Interviewer: The target is an HTH marR-type domain-containing protein, with this sequence: MNSLNALQRTFTANLLTTGRQWRRVVDLALSSYGISEAAAAPLLWIGRLGGGVRQVVLATYVGIEGPSLVRLLDQLENMDLVIRKDDPTDRRAKGLWLTPEGEALAARMEDALDELRGNILANVAPADLEAAVRVLKAFEEFETWKAVAAEQEPEKVL

The starting minibinder is: DERRREFLRRAFDRILDRLERDPDAISPRFLFRLVDLMLDYGLDDEFNDDRSRRFLRRQFGDVDDFLDRMRRFRRR

In silico complex, binder last:
């Protein structure tokens, strides 16, 4: 067994565990804001993406299915943090905005998460972090390439 | 490499052809991921013509806003 295979095995073994640990740490860090990690994610992403973002776009960035997103958006609307309005350019489409309270909360949460990332990654060289990001991107692209290749080879009847 | 870029160009063109025939043929999530991958390969110009922009606008809203968001969050 070569050292590259061992490193690949270590990375993939730790990937899932580390992701769960990050989610737990985020949930704890945000607990004082009265919002779970699950509900915070769409709130933060609307802030990052800007007002008027469509639900399908938001769902993709958050990484959840449409029905789950709708439930979280209902919760955020009930908390007066998010507004759903008709898109000015297409009245059949809904855009998503933060309220002023939603904007203030998102900003406080972003600051808290930036501090958390800085503490966790304090001793990580920037070049190592850049390399790690490229590795994660390879996983994301693999599934997309596979799906694209499948679309290029449609079933043929002879 | 250039072989991959040409493969993506052809795939995109075929997917738009399918969407013209059947708007439900391709999931919005897959179209999102394809556009994201194409941006990583420097294929921005494929999104300049009226046909591509019509389909992207239908799914994702204002195309320039959509592409700017993707550049901001997915390109490194």
């Amino acid at each position: 067994m070569n050292s590259l295979n061992a490193l690949q095995r270590t990375f993939t073994a730790n990937l899932l565990t580390t992701g769960r640990q990050w989610r737990r740490v985020v949930d704890l860090a945000l607990s004082s804001y009265g919002i779970s990690e699950a509900a915070a994610a769409p709130l933060l992403w609307i802030g990052r993406l800007g007002g008027g973002v469509r639900q399908v776009v938001l769902a993709t960035y958050v990484g959840i299915e449409g029905p789950s997103l709708v439930r979280l958006l209902d919760q955020l609307e009930n908390m007066d943090l998010v507004i759903r309005k008709d898109d000015p350019t297409d009245r059949r489409a809904k855009g998503l905005w933060l309220t002023p309270e939603g904007e203030a909360l998102a900003a406080r949460m972003e600051d808290a998460l930036d501090e958390l990332r800085g503490n966790i990654l304090a001793n990580v060289a920037p070049a190592d972090l850049e390399a790690a990001v490229r590795v994660l991107k390879a996983f994301e692209e693999f599934e997309t390439w596979k799906a694209v290749a499948a679309e290029q080879e449609p079933e043929k009847v002879l | 490499d250039e072989r991959r870029r040409e493969f993506l160009r052809r795939a995109f063109d075929r997917i738009l052809d399918r969407l013209e025939r059947d708007p439900d043929a391709i999931s919005p999530r897959f179209l999102f991921r394809l556009v994201d991958l194409m941006l990583d390969y420097g294929l921005d110009d494929e999104f300049n013509d009226d046909r591509s922009r019509r389909f992207l606008r239908r799914q994702f809203g204002d195309v320039d806003d959509f592409l700017d968001r993707m550049r901001r969050f997915r390109r490194r």

Designer: All structures and changes in binding here are computed, not measured.

Interviewer: I only have budget for mutants that improve binding. Does R69Q+F73K qualify?

Designer: It doesn't; predicted binding goes down. In binder helix 5, Arg69 hydrogen-bonds to the backbone of target Leu49, which glutamine only grazes. Binder Phe73 lies against target Trp45, Arg48, Leu49 and Tyr61, while lysine keeps just Tyr61. Either loss could matter.

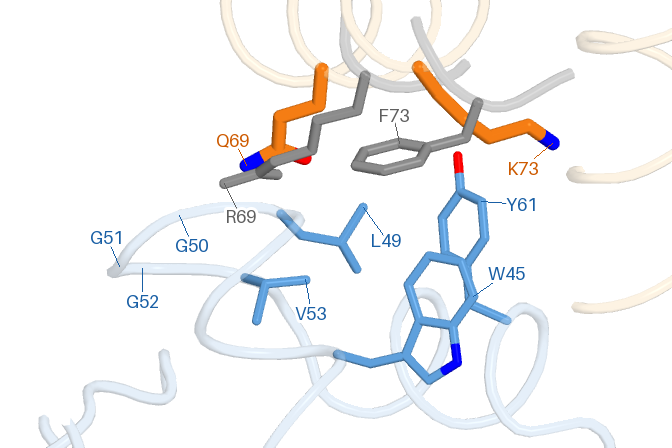
R69Q+F73K near target Trp45, Leu49 and Tyr61, with old side chains gray, new ones orange and target residues blue. Only one of the repeated predictions is pictured each time, with dashes for its possible hydrogen bonds; only those that persist from model to model count as bonds in the text.

Interviewer: Is binding diminished in the F66E mutant?

Designer: Yes, it is predicted to be. Binder Phe66, in helix 5, rests on target Val57. Glutamate keeps that contact and adds a hydrogen bond to target Tyr61, but binder Phe60 loses target Val56. Placing a charge against this nonpolar surface probably costs more than the bond repays.

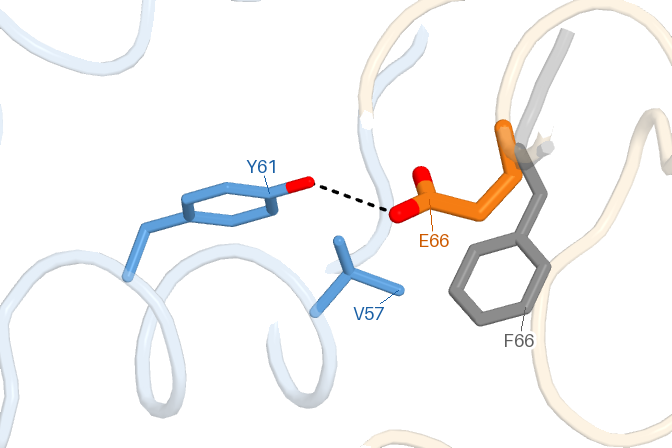
F66E beside target Val57 and Tyr61.

Interviewer: Identify the impact of R57H+F73E on binding strength.

Designer: Computed strength is essentially unaffected. In binder helix 4, His57 hydrogen-bonds to target Thr89, which arginine hardly reaches. Binder Glu73 retains target Trp45, Leu49 and Tyr61 but loses Arg48, while binder Asp36 gains a salt bridge to target Lys137. Gains and losses may cancel.

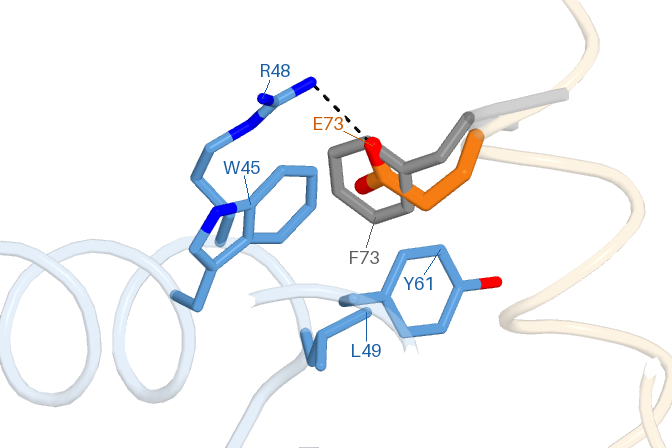
F73E among target Trp45, Arg48, Leu49 and Tyr61.

Interviewer: In what direction, if any, would R14H move binding?

Designer: It is expected to stay put. Arg14, in binder helix 1, touches and hydrogen-bonds to target Gln152. Histidine instead touches target Glu151 and bonds to its backbone, apparently an even trade.

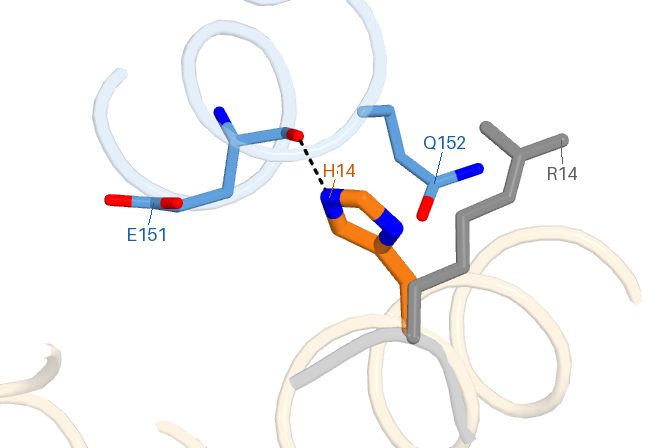
R14H with target Glu151 and Gln152.

Interviewer: We are deciding what to keep. Should L37I+F66R bind worse than the reference, our best design so far?

Designer: Yes, far worse in the prediction, so the starting design remains the reference. There, Leu37 in binder helix 2 sits against target Glu141, Thr144 and Trp145, and binder Phe66 against target Val57. The mutant cannot be placed reliably on the target, so there are no new contacts to explain the drop or divide the blame.

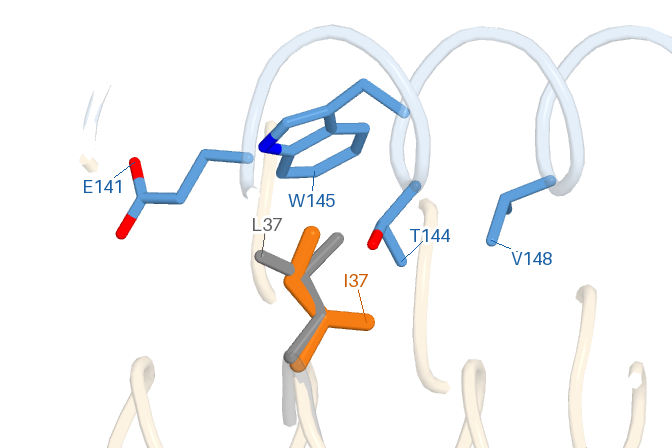
L37I with target Glu141, Thr144, Trp145 and Val148.

Interviewer: Does F7I earn a place in a budget reserved for improvements?

Designer: It does; predicted binding goes up, and this becomes the reference. Phe7, in binder helix 1, contacts target Trp145, Val148 and Gln152. Isoleucine keeps only Gln152, adding a hydrogen bond to it through its own backbone. Binder Leu8 gains target Val148, and binder Arg14 moves its hydrogen bond to the backbone of target Glu151. Some neighbouring contacts go, but the smaller side chain may let the helix settle better.

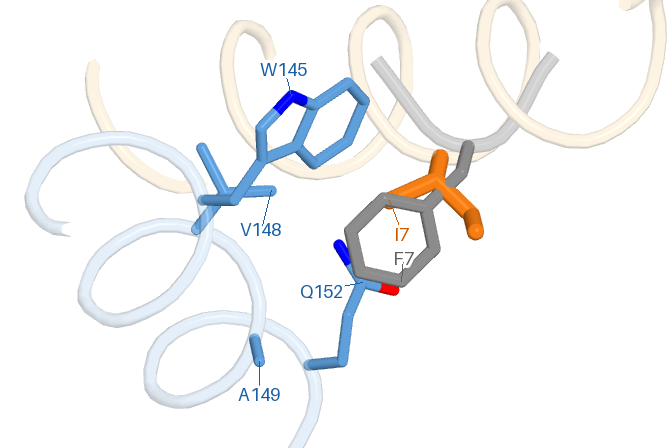
F7I near target Trp145, Val148 and Gln152.

Interviewer: Does I15V diminish binding?

Designer: No, modelled binding is about the same. Isoleucine and valine at this site in binder helix 1 both touch target Glu151, so the extra carbon seems dispensable.

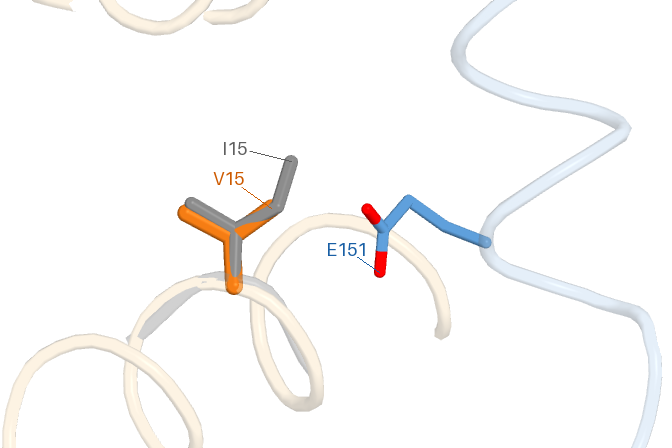
I15V beside target Glu151.

Interviewer: What is the impact of R29E on binding strength?

Designer: Predicted strength is largely unchanged. Arg29, in binder helix 2, hydrogen-bonds to the backbone of target Ile64, whereas glutamate merely brushes target Val56 and Thr60. The salt bridge from binder Arg33 to target Glu140 also goes, suggesting neither link is essential.

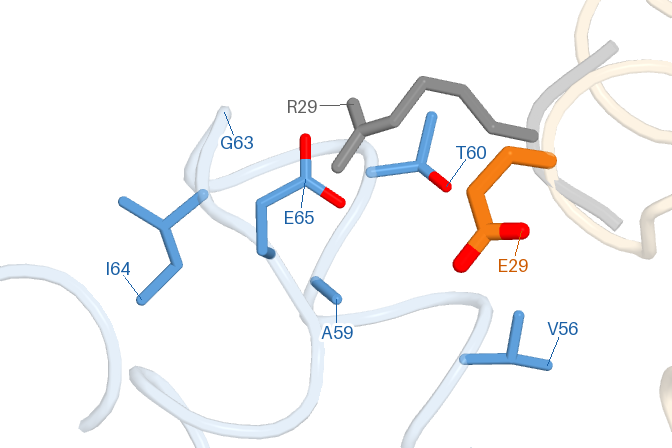
R29E near target Val56, Thr60 and Ile64.

Interviewer: Which way, if any, would D50E move binding?

Designer: Neither way, by the prediction. Position 50, in binder helix 4, makes no lasting contact with the target as either residue, and the charge is conserved.

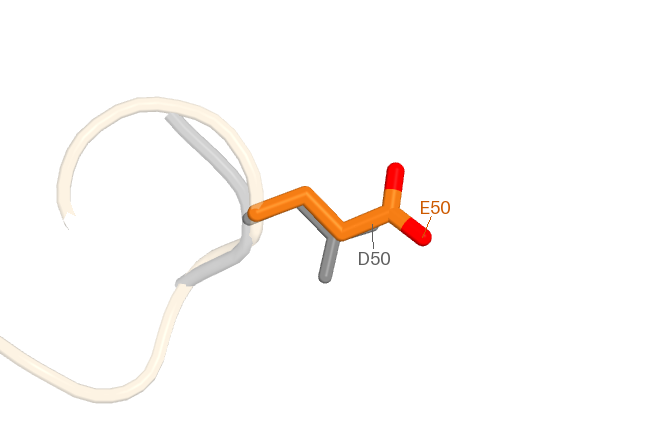
D50E, with no target residue near enough to show.

Interviewer: Should R33D+R69Q bind worse than the reference?

Designer: No, it is expected to bind about equally. In binder helix 2, Asp33 loses arginine's salt bridge to target Glu140 but still touches Thr144. Binder Gln69 gives up target Gly51 and Val53 yet keeps the hydrogen bond to the Leu49 backbone. Its amide appears able to do part of arginine's job here.

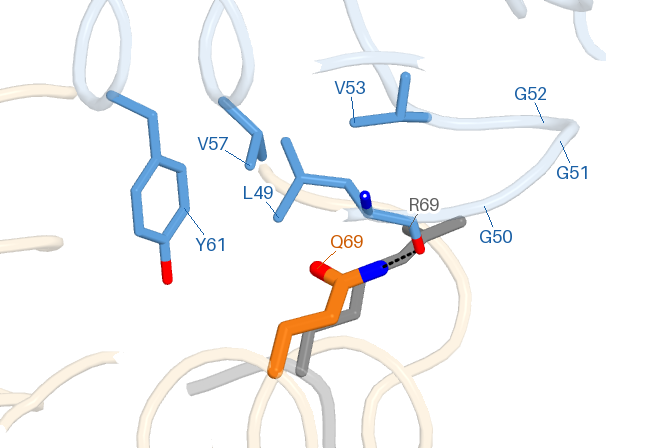
R69Q beside target Leu49, Gly51 and Val53.

Interviewer: If I pay only for stronger binding, does L37K qualify?

Designer: It doesn't; computed binding falls. Like the binder's leucine, lysine touches target Thr144 and Trp145, and it adds a salt bridge with Glu141. But it also sits near the positive target Lys137, and binder Arg33 loses its salt bridge. Repulsion and the cost of partly burying a charge plausibly outweigh the gain.

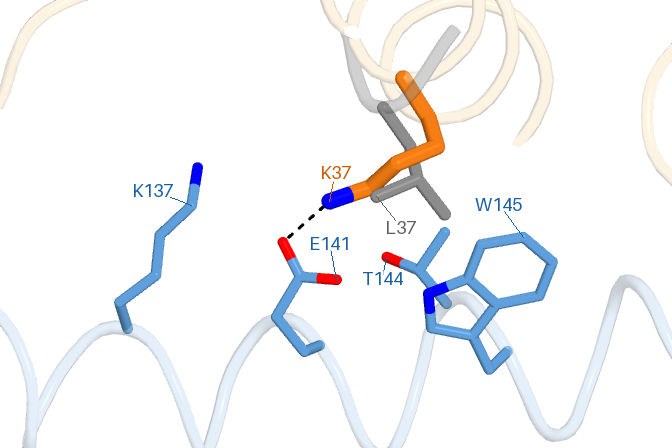
L37K among target Lys137, Glu141, Thr144 and Trp145.

Interviewer: Is binding diminished with L34Y?

Designer: Yes, the prediction is weaker binding. Leu34, in binder helix 2, only skims target Thr144 and Val148, while tyrosine presses against Val148. Farther off, the backbone of binder Arg58 loses a hydrogen bond to target Arg54. The bulky ring may shift how the binder sits, though the contacts don't settle that.

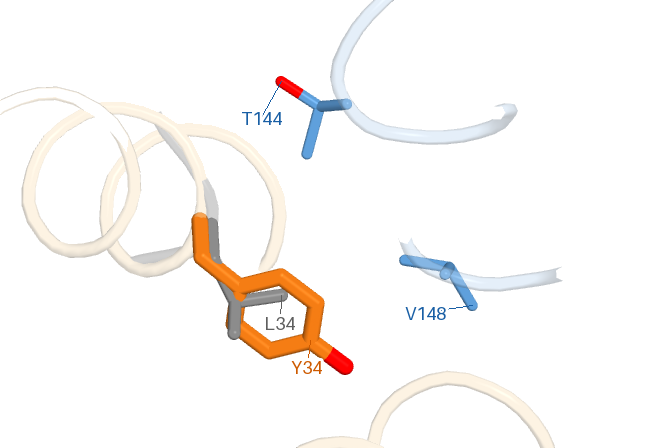
L34Y near target Thr144 and Val148.

Interviewer: Tell me how F66M affects binding strength.

Designer: Little effect is predicted. Binder Met66 loses phenylalanine's steady contact with target Val57, but binder Phe32 picks that residue up, perhaps compensating. The reference still carries only F7I.

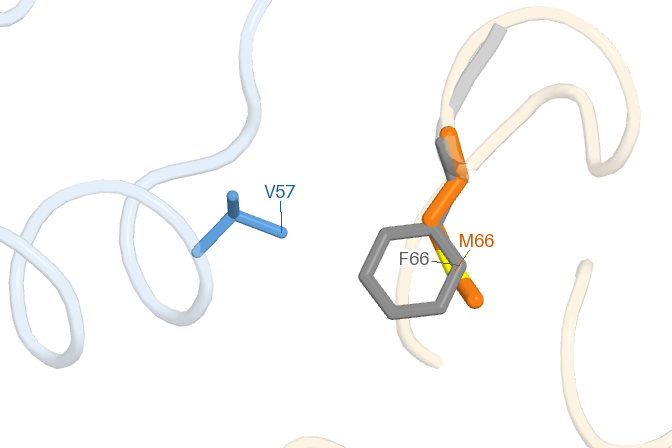
F66M with target Val57.

Interviewer: In what direction, if any, does F30I+F32M take binding?

Designer: Upward in the prediction, and both mutations join the reference. In binder helix 2, Phe30 lies on target Ala147 and Val148, whereas isoleucine lightly touches Glu143 and Ala147. Binder Met32 keeps phenylalanine's contacts with target Thr60 and Tyr61 and adds Val57. A flexible chain may fit that patch better, or less bulk at position 30 may help; neither mutation can take the credit alone.

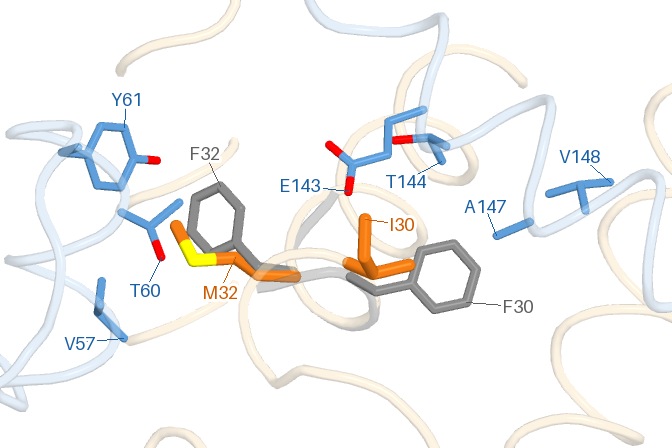
F30I+F32M with target Val57, Thr60, Tyr61, Glu143 and Ala147.

Interviewer: Would you expect F73M to bind worse than the reference?

Designer: No, it is predicted to bind better, and it is carried forward. Binder Met73 meets the same target residues as phenylalanine: Trp45, Arg48, Leu49 and Tyr61. Elsewhere, binder Arg14 gains a hydrogen bond to the backbone of target Glu153. With the local partners unchanged, I can only infer that methionine adapts to them better than a rigid ring.

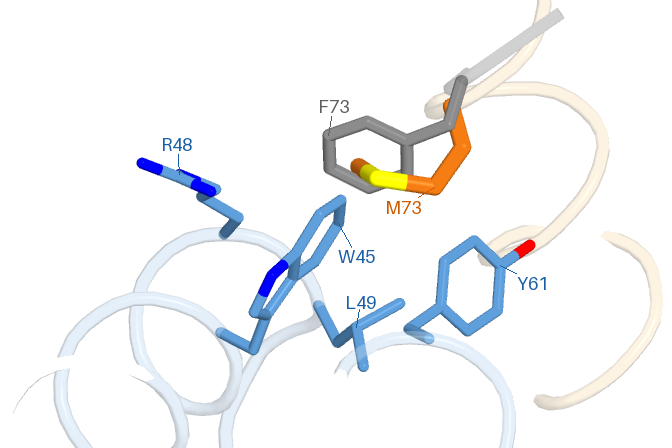
F73M among target Trp45, Arg48, Leu49 and Tyr61.

Interviewer: Does I15V+M73F qualify for my improvements-only budget?

Designer: It doesn't; modelled binding drops. Binder Val15 still touches target Glu151, but binder Phe73 holds only target Trp45 and Tyr61, losing Arg48 and Leu49. Since I15V alone is neutral in an earlier reference, the return to phenylalanine is the likelier cause.

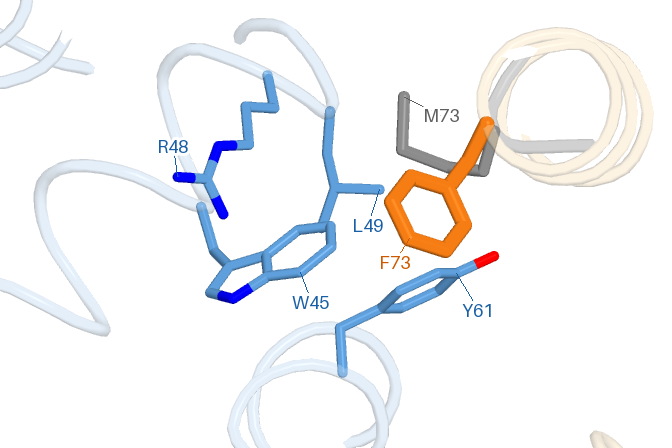
M73F with target Trp45, Arg48, Leu49 and Tyr61.

Interviewer: Is binding reduced in the R4K+M70I mutant?

Designer: No, it is computed to hold level. In binder helix 1, Lys4 lies against target Trp145 as arginine does, both offering a long, positively charged chain to the ring. Position 70, in binder helix 5, scarcely reaches target Tyr61 either way.

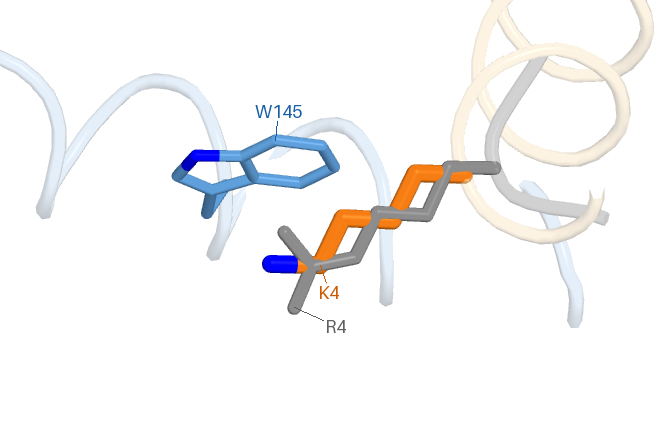
R4K beside target Trp145.

Interviewer: Identify what I30F+M73F does to binding strength.

Designer: Predicted strength decreases. Binder position 30 trades target Glu143 for Thr144 and Ala147, and binder Phe73 keeps methionine's partners. Binder Ala11 loses target Glu151, while binder Arg29 and Asp36 gain polar links. These contacts don't clearly explain the drop, but it agrees with a preference for Met73.

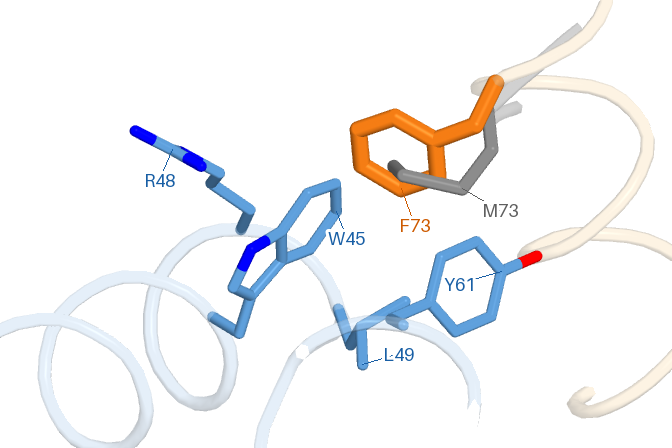
M73F near target Trp45, Arg48, Leu49 and Tyr61.

Interviewer: Where, if anywhere, would I7V+L34I move binding?

Designer: It stays put in the prediction, so the reference stands. Binder Val7 preserves isoleucine's contact and backbone hydrogen bond with target Gln152, while binder position 34 switches from target Thr144 to Val148. Binder Arg14 and Ile30 lose contacts, but these modest aliphatic swaps seem tolerated together.

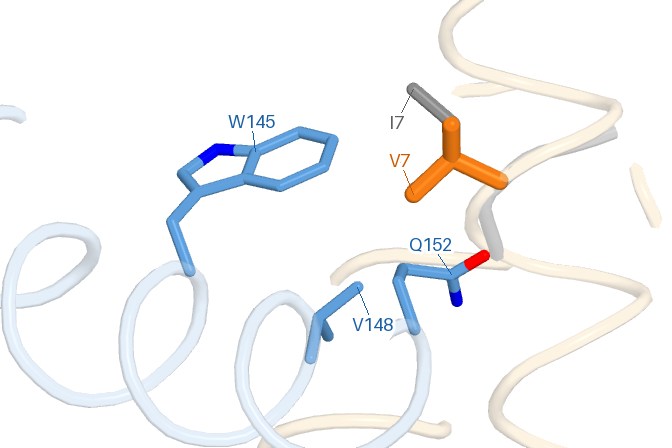
I7V near target Trp145, Val148 and Gln152.

Interviewer: Which design is best overall?

Designer: The one carrying F7I+F30I+F32M+F73M, predicted to bind far better than the start, with a confidently modelled interface. Its sequence is: DERRREILRRAFDRILDRLERDPDAISPRILMRLVDLMLDYGLDDEFNDDRSRRFLRRQFGDVDDFLDRMRRMRRR

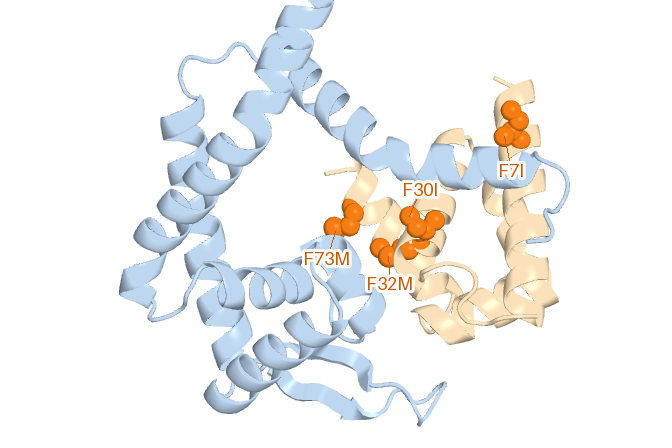
The whole final complex, with the target pale blue, the binder pale orange and side chains that differ from the start as orange spheres.

Interviewer: What does this target want from a binder?

Designer: The predictions favor well-fitted nonpolar side chains on two surfaces. On one, binder Met73 meets target Trp45, Arg48, Leu49 and Tyr61, while binder Met32, Phe60 and Phe66 gather around target Val57. Methionine beats phenylalanine at binder position 73 and matches it at 66; its benefit at 32 is seen only together with Ile30. Binder Arg69 and Arg72 edge this patch with hydrogen bonds to the target backbone.

The other surface is the target helix bearing Thr144, Trp145 and Val148, covered by binder Leu8, Leu37 and Tyr41, with a long, positive side chain at position 4. Here the predictions favor a compact branched residue at binder position 7, an aliphatic one at 34, and keeping leucine at 37. Binder Arg14, Arg18 and Arg21 add polar links along the target's acidic stretch from Glu151 to Glu155, though polar binder positions such as 14 and 29 tolerate substitution.

The predictions disfavor glutamate at binder position 66, lysine at 37, tyrosine at 34 and especially the pair L37I+F66R. Each of those single mutations gains a contact yet loses predicted affinity, so a side chain's size and polarity appear to matter more here than an extra hydrogen bond or salt bridge.